Designing a minibinder against uroporphyrinogen-III C-methyltransferase

An isoleucine on a helix marked the middle of the binding site, with alanines on one side of it and a glutamate on the other. It belonged to the target, uroporphyrinogen-III C-methyltransferase from Rhodospirillales. All structures and binding changes described here came from a computer model's assessment of each variant, and none was measured.

Target sequence: MTSVFLVGAGPGDPDLLTVKALRLLQTADVVLHDSLVGKKILTLVSNKARLVDVGKRCGKTSAAQGEICRLLVAEARAGYRVVRLKGGDPMVFGRATEEMDALRETGIAFEVVPGITAATAAAAALQISLTRREVARSVHFLTGHGAAGGLPEHDWVALARGGGTLAVYMGAQTLPGLAAHLIEAGMSPDTPALAVENAALPGQRVLSGTLGALPRLLATAAPEGPVLVLIGQALADEAVAQGTLAAAVAG

Starting binder, 65 residues: NKKIEKQAGMAEKYPEKQWKFAVKMAKRFGVNVEDYDSPQDFMRAFLERMEKHGMPEYIIARLLQ

Predicted structure:
């Protein structure tokens, strides 16, 4: 008997919710949501449910994750049907493991519901495939921000040699270092690269360039919303130009 | 070029690992350390090539710290 659901909200567009996510939002007793979950999605929650912004309730420090886990357990033990609503997909840089571990340790049954992650949302909005036969046969999801802050260690040589598309989450601040490491490791500074602010949302902005030039372009743009960075030959000028035109018309 | 001279002087103060990083990175911009008689001339050429690719010089300053 499941009492807790770890649910992906997608990028913020209500039309990109899964049917299961929508049903759970409409039948929940309590919804614990990240501060960045879009207001439009929150309007779909049952008017009888209690909404808790865990970013405001628990703070934004590393200790806050422990408090979120304790709150999940407490609400479930009180007999409530709990939806933990996370932006994007819970299993992609969402810290779901800590929450699942807390629920397992306390004997609370739970389910995980996937959501549209930023990389696939951005690719769809730009109409640029992350994979292309003979050009990019793999996609790598990377974080640009480690638990200790700053750019985490990665196997730069493997990433530079792999020939796939790199999708960098939380990398806006560390992009200069990330680009330098990839170039040093063997990636051409002319490799196509994009920065997508607010992917799949009305405020979407796309910066198009090369791996070498993108850090300056992004710093100049001074983005305020979440930024996803895409790097790789699958993003070549022909595909990027077409996707950039479509995004400009939509935004 | 005062920026290039400043960066070349700082390169002599860094551990061998940071220098090797700069040499490998410069190679991707088409700047080979073997083509220069001095570290200062090499760094000048590297920084100029970075700027032509749109990549700002301060990235190297951060990495050499």
């Amino acid at each position: 008997m499941t009492s807790v659901f770890l649910v992906g909200a997608g990028p913020g567009d209500p039309d990109l919710l899964t049917v299961k996510a929508l049903r759970l939002l409409q039948t929940a007793d309590v919804v614990l949501h990240d501060s960045l979950v879009g207001k439009k999605i929150l309007t779909l929650v049952s008017n009888k449910a209690r909404l808790v912004d865990v970013g405001k309730r628990c703070g934004k420090t590393s200790a806050a994750q422990g408090e979120i886990c304790r709150l999940l357990v407490a609400e479930a033990r009180a007999g409530y049907r709990v939806v933990r609503l996370k932006g994007g997909d819970p299993m992609v840089f969402g810290r779901a493991t800590e929450e699942m571990d807390a629920l397992r340790e306390t004997g609370i049954a739970f389910e995980v519901v996937p959501g549209i992650t930023a990389a696939t949302a951005a690719a769809a909005a730009l109409q640029i495939s992350l994979t292309r036969r003979e050009v990019a046969r793999s996609v790598h999801f990377l974080t640009g921000h480690g638990a200790a802050g700053g750019l985490p260690e990665h196997d730069w040589v493997a990433l530079a040699r792999g020939g796939g598309t790199l999708a960098v989450y939380m990398g806006a601040q560390t992009l200069p270092g990330l680009a330098a490491h990839l170039i040093e490791a063997g990636m051409s500074p002319d490799t196509p690269a994009l920065a997508v602010e607010n992917a799949a949302l009305p405020g979407q902005r796309v910066l198009s360039g090369t791996l070498g030039a993108l850090p300056r372009l992004l710093a100049t743009a001074a983005p305020e919303g979440p930024v996803l960075v895409l790097i790789g030959q699958a993003l070549a000028d022909e595909a990027v130009a077409q996707g950039t035109l479509a995004a400009a018309v939509a935004g | 070029n005062k920026k290039i001279e400043k960066q070349a002087g700082m390169a002599e103060k860094y551990p061998e690992k940071q220098w090797k990083f700069a040499v490998k990175m410069a190679k991707r911009f088409g700047v080979n350390v073997e083509d220069y008689d001095s570290p200062q001339d090499f760094m000048r050429a590297f920084l100029e090539r970075m700027e032509k690719h749109g990549m700002p010089e301060y990235i190297i300053a951060r990495l050499l710290q």

Residues numbered above 100 below are the target's, and all others are the binder's. The central isoleucine was I183. From the binder's second helix, F21, K24, M25, R28 and F29 covered the target from A180 to P189, with K24 forming a salt bridge to E184. On the third helix, E51 paired with R216 and H53 touched P189. From the fourth, M55 lay against A179, A180, I183 and G212, P56 against R216, and I59 against P176. Each design was built on and compared with the working design, the best so far, which at first was the starting binder.

1. The edits F21S, K24Y, M25Y and R28M were predicted to destabilize the complex greatly. F21 had covered A180, H181 and E184, K24 had paired with E184, and M25 and R28 had flanked I183. The model could not place the variant reliably. Losing a ring and a salt bridge while adding bulk at position 25 may all have contributed. The working design stayed as it was.

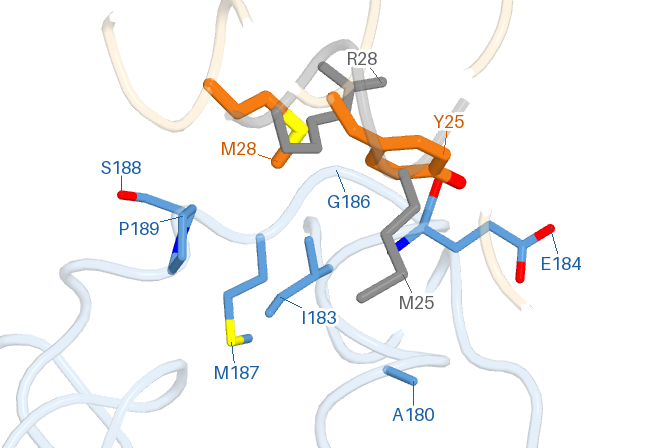
R28M and M25Y near the target's A180, I183, E184 and P189, with old side chains gray, new ones orange and target residues blue. The close-ups each come from a single predicted structure, whose polar contacts are dashed; some don't hold up in repeat predictions, and the text doesn't count them.

2. For F29G, G54R and P56E, the predicted effect was strongly negative. Glycine removed the ring that had rested on I183 and P189, and it also tends to weaken helices. The other edits put charges into a loop near G212 and at the proline's contact with R216. No dependable binding mode emerged, and the edits were dropped.

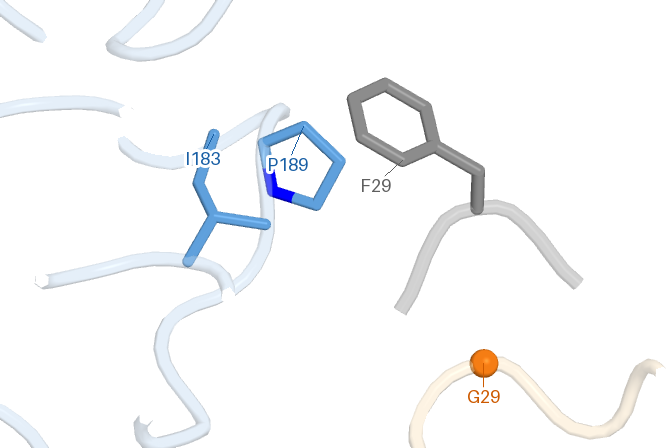
F29G beside the target's I183 and P189, with the variant laid onto the earlier pose.

3. The calculation heavily disfavored F29L with M55H. Both original side chains had touched I183. Leucine offers less surface than phenylalanine, and histidine is more polar and rigid than methionine, so either may have suited this nonpolar patch poorly. The binder's position became uncertain, and neither edit was kept.

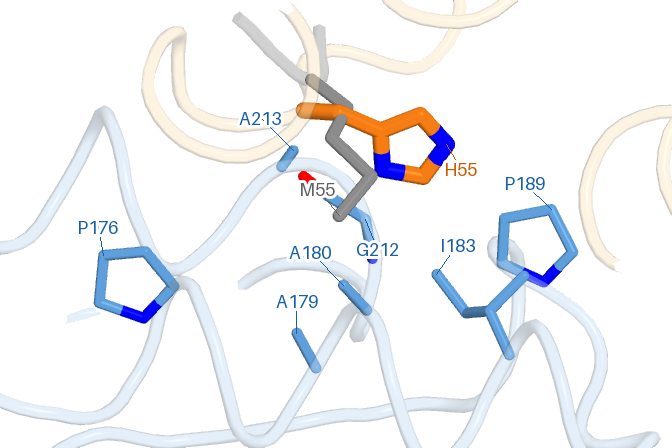
M55H among the target's A179, A180, I183 and G212, overlaid on the earlier pose.

4. Together, F29Y, E51G, R62L and L63R were predicted to diminish binding sharply. Tyrosine added a hydroxyl to the ring that had met I183 and P189, while glycine removed the salt bridge to R216. R62 and L63 had only grazed the target. Without a trustworthy pose the cause remained open, and the set was discarded.

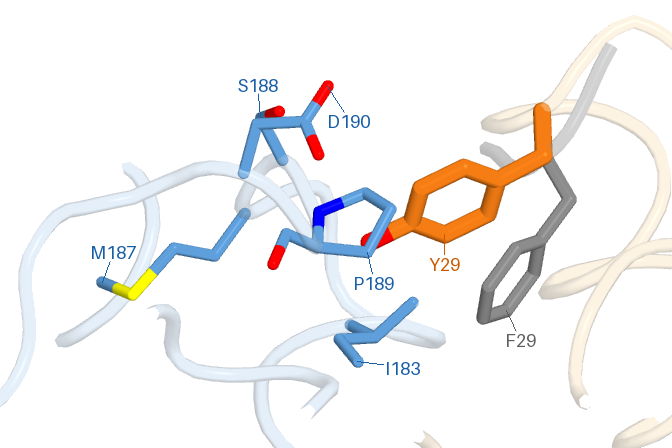
F29Y near the target's I183, S188 and P189, superimposed on the earlier pose.

5. M55S and P56W were predicted to destabilize the complex severely. Serine was probably too short and polar to replace the methionine between A179, I183 and G212, and tryptophan put a large ring where proline had met R216. The model found no convincing arrangement, so the working design was unchanged.

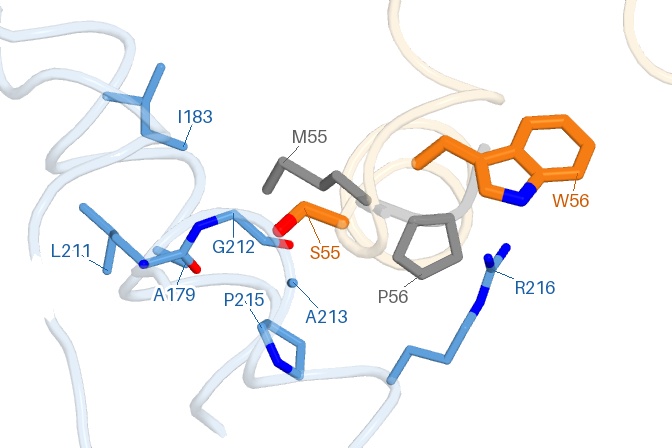
M55S and P56W near the target's A179, I183, G212 and R216, laid onto the earlier pose.

6. M25R with G54Y had a large negative predicted effect. M25 had lain across A180, I183 and E184. Arginine could in principle pair with E184, but its charge may have been costly beside the two nonpolar residues. Tyrosine may also have strained the loop, since glycine adopts backbone angles that other residues resist. The pose was unresolved, and both edits were set aside.

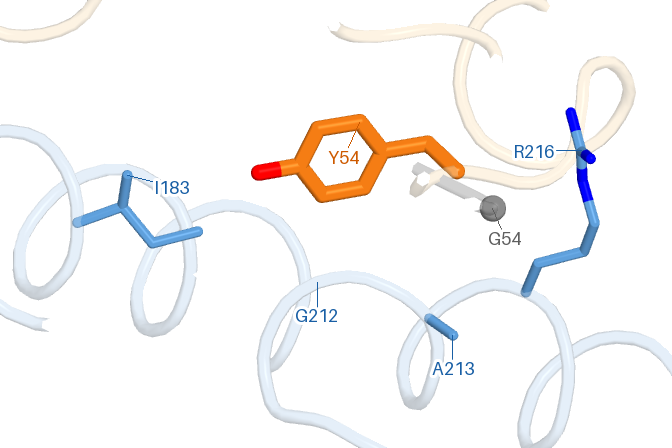
G54Y near the target's G212, A213 and R216, overlaid on the earlier pose.

7. R28G, M55F and I59L were strongly disfavored by the calculation. Glycine gave up the side chain that had reached I183 and G186, and leucine changed the branching against P176. Phenylalanine kept position 55 nonpolar but may have been too stiff for the methionine's place. No reliable docking resulted, and nothing was carried forward.

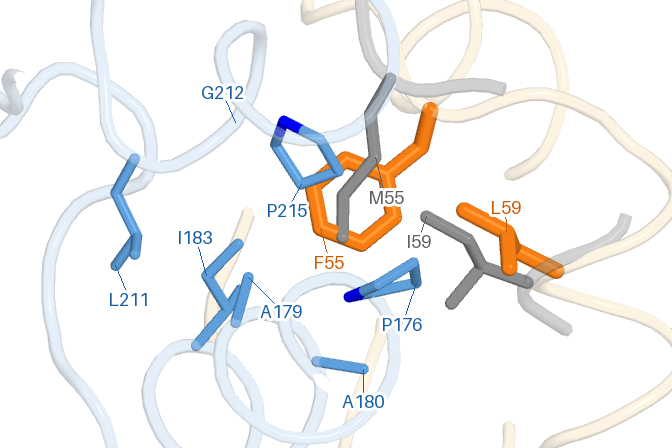
M55F and I59L near the target's P176, A179, A180, I183 and G212.

8. The pair E51A and M55L was predicted to diminish binding substantially. Alanine could not pair with R216, and leucine, though hydrophobic, is shorter and more branched than the methionine that had spanned A179 to G212. Either loss could explain why the model failed to settle on a pose. The starting binder remained the working design.

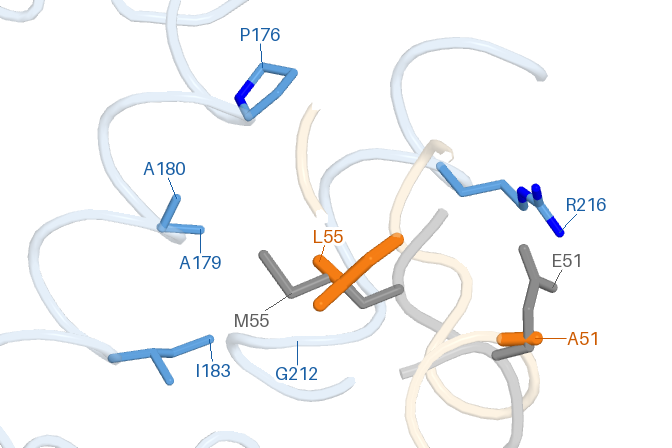
M55L and E51A with the target's A179, A180, I183, G212 and R216.

9. E51Q, P56M and Y58F were predicted to stabilize the complex. Y58 had only brushed P176, whereas F58, in a shifted pose, packed against G177, A180 and H181. Q51 kept little contact with R216, and M56 had no lasting partner. Elsewhere, R62 gained a salt bridge to E184, R28 hydrogen-bonded to the I183 backbone, H53 moved from P189 to G212, and F21 left A180 and H181. A ring without a hydroxyl plausibly lay more easily on the flat glycine and alanine surface, although no edit was tested alone. This became the working design.

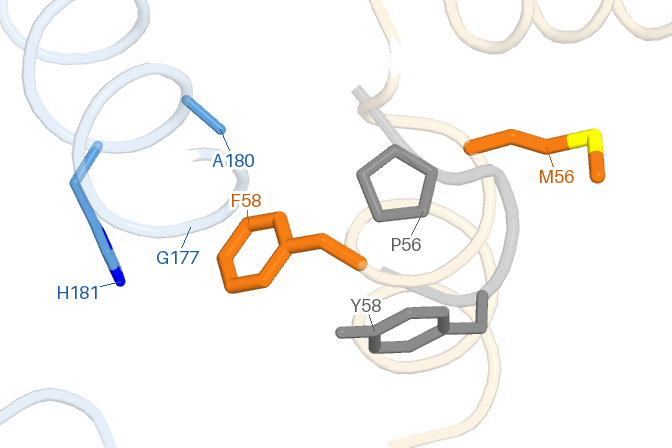
Y58F and P56M with the target's G177, A180 and H181, the old binder laid onto the new pose.

10. With F21L and R28G, the predicted effect was steeply negative. F21 had still rested on E184, and R28 had supplied the backbone hydrogen bond along with packing on I183 and G186. Trimming both may have weakened the second helix and its hold on the target. The model's placement was unreliable, and the edits were dropped.

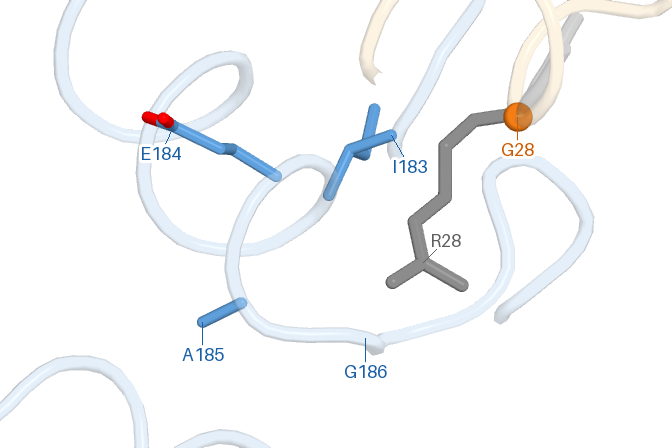
R28G near the target's I183, E184 and G186, superimposed on the earlier pose.

11. R28W and F58K were predicted to destabilize the complex markedly. Lysine replaced the ring on G177, A180 and H181 with a charged chain, probably a poor match for that surface, and tryptophan brought rigid bulk to the contact with I183. No clear binding mode was found, so design 9 stood.

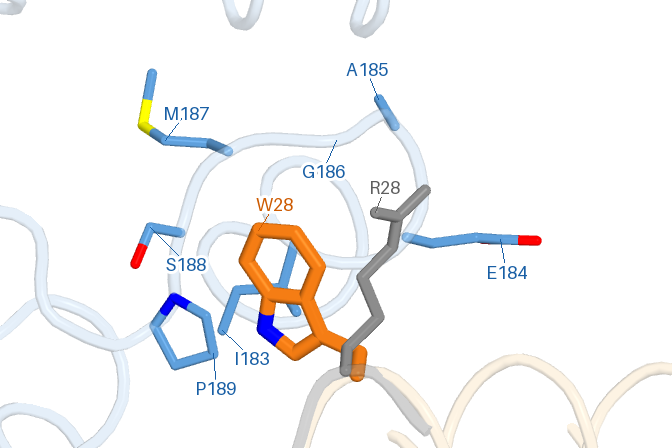
R28W near the target's I183, G186 and P189, laid onto the earlier pose.

12. The calculation favored R28N with M56L. Asparagine gave up arginine's hydrogen bond to the I183 backbone and its contact with G186, and packed on I183 and P189 instead. That hydrogen bond was evidently dispensable, and a compact side chain may have fitted well here. Neither residue at position 56 touched the target consistently, so any contribution from leucine was probably indirect. Both edits entered the working design.

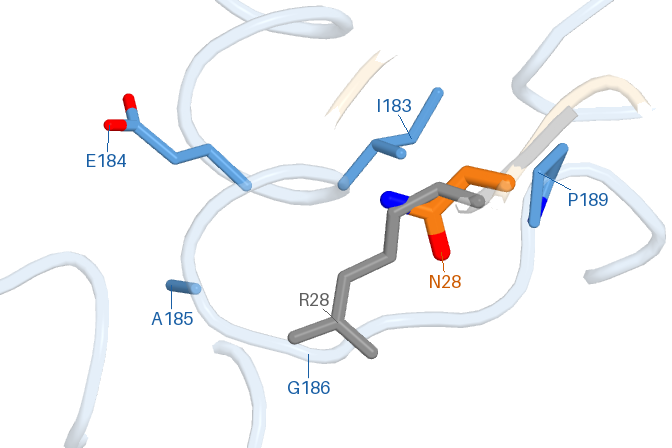
R28N beside the target's I183, G186 and P189.

13. G54R and F58Y were predicted to diminish binding. R54 reached P176, P215 and R216, which glycine had only skimmed, and Y58 hydrogen-bonded to E184 but lost the ring's contact with G177. H53 and M55 both stopped packing on G212, although H53 gained a hydrogen bond to its backbone. The new contacts apparently did not repay the loss of close fit at the two target glycines. Design 12 was retained.

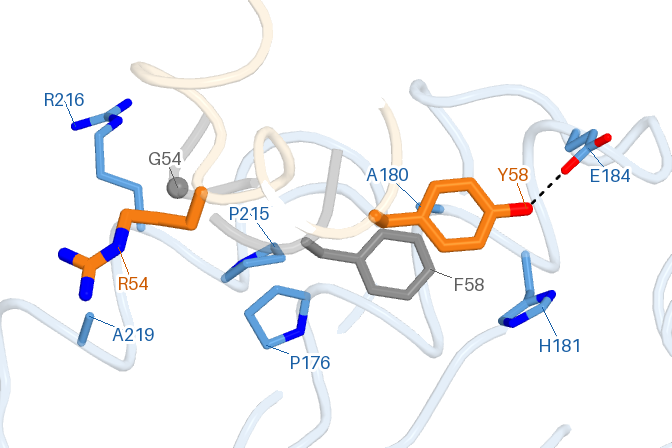
F58Y and G54R with the target's P176, A180, H181, E184, P215 and R216.

14. Q7A, K13E, F21Y and Q51E were predicted to boost binding. Y21 lay against E184 just as F21 had, and the other positions had no persistent contact before or after, so the contacts did not explain the gain. Greater helix stability from alanine or a more negative overall charge were possible causes. All were carried into the working design, returning position 51 to its original glutamate.

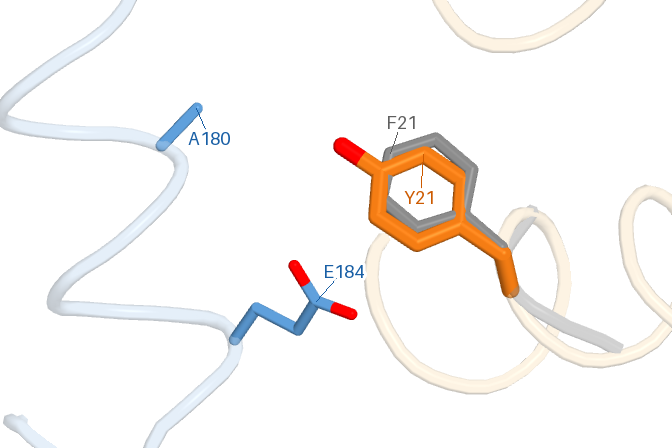
F21Y beside the target's A180 and E184.

15. For F58A with I59L, the predicted effect was negative and large. A58 reached only P176, giving up the ring's packing on G177, A180 and H181, and M55 lost its contact with G212. I59 had by now drawn away from the target, and L59 only grazed A180, which made the missing ring the likelier cause. Neither edit was kept.

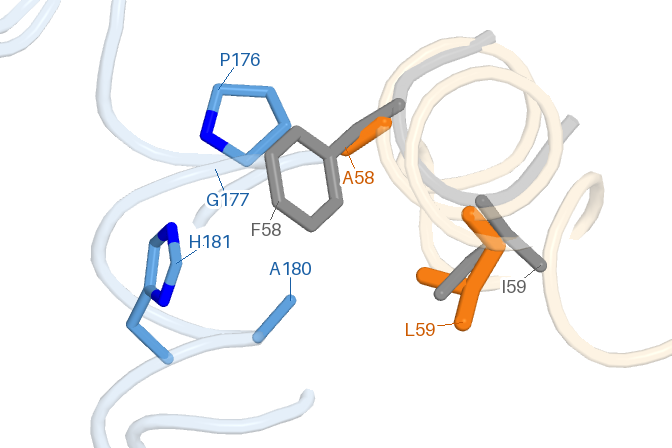
F58A and I59L near the target's P176, G177, A180 and H181.

16. The combination of N28M, K52R, F58I and R62E was heavily disfavored by the calculation. M28 extended from I183 to G186 and P189, and position 52 stayed marginal near R216. I58 touched P176 and G177 but missed A180 and H181, and the charge reversal at position 62 abolished the salt bridge with E184. F29 gained G212 as M55 lost it. The lost ring and ion pair probably outweighed the added packing, and design 14 stood.

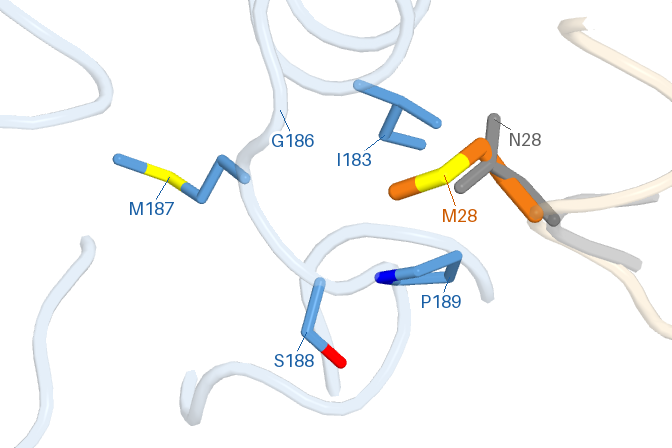
N28M near the target's I183, G186 and P189.

17. K24L, M25L, F29W and I59R were predicted to destabilize the complex greatly. Beforehand, K24 had hydrogen-bonded to the E184 backbone, and M25 and F29 had enclosed I183. The variant bound in a different place, with L24 on A241 and L245, L25 on D237, V240 and A241, W29 on L126 and Q127, and R59 paired with D237. Reshaping the second helix's face likely spoiled its match to the original site. The edits were rejected.

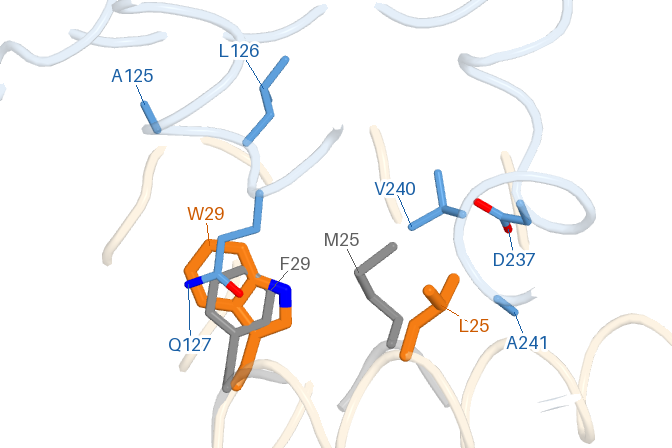
M25L and F29W with the target's L126, Q127, D237, V240 and A241, the old binder laid onto the new pose.

Design 14 was the best overall, with a confidently modelled interface and much better predicted binding than the start. It differed from the starting binder by Q7A, K13E, F21Y, R28N, P56L and Y58F.

Final binder: NKKIEKAAGMAEEYPEKQWKYAVKMAKNFGVNVEDYDSPQDFMRAFLERMEKHGMLEFIIARLLQ

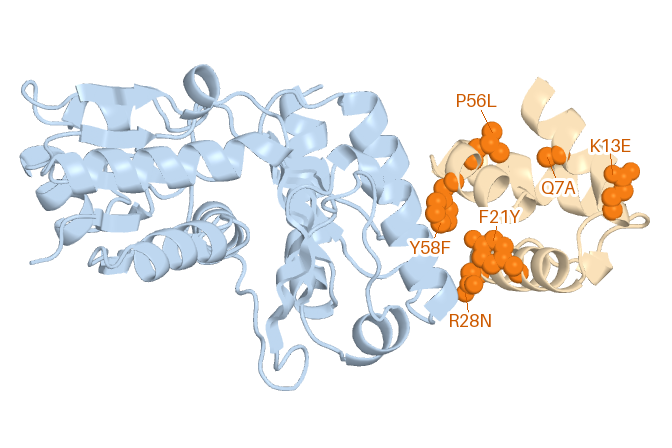
The final complex, with the target pale blue, the binder pale orange and side chains that differ from the start as orange spheres.

The predictions favored a nonpolar cover for the target's A180, I183 and P189, supplied by the binder's M25 and F29, with a compact N28 alongside. They favored phenylalanine at position 58 on G177, A180 and H181. E184 was met by an aromatic ring at position 21, a salt bridge from R62 and a hydrogen bond from K24 to its backbone. At the other edge, H53 and M55 packed on G212, and H53 hydrogen-bonded to the backbones of G212 and R216. A salt bridge from position 51 to R216 was not required.

The calculations argued against replacing M25, F29 or M55, even with other hydrophobic residues, and against enlarging G54, losing the ring at position 58 or removing the positive charge at 24 or 62. Because every design combined edits, these preferences remained inferences. Overall, the predictions favored a close nonpolar fit along the target's helix, with polar partners gathered around E184.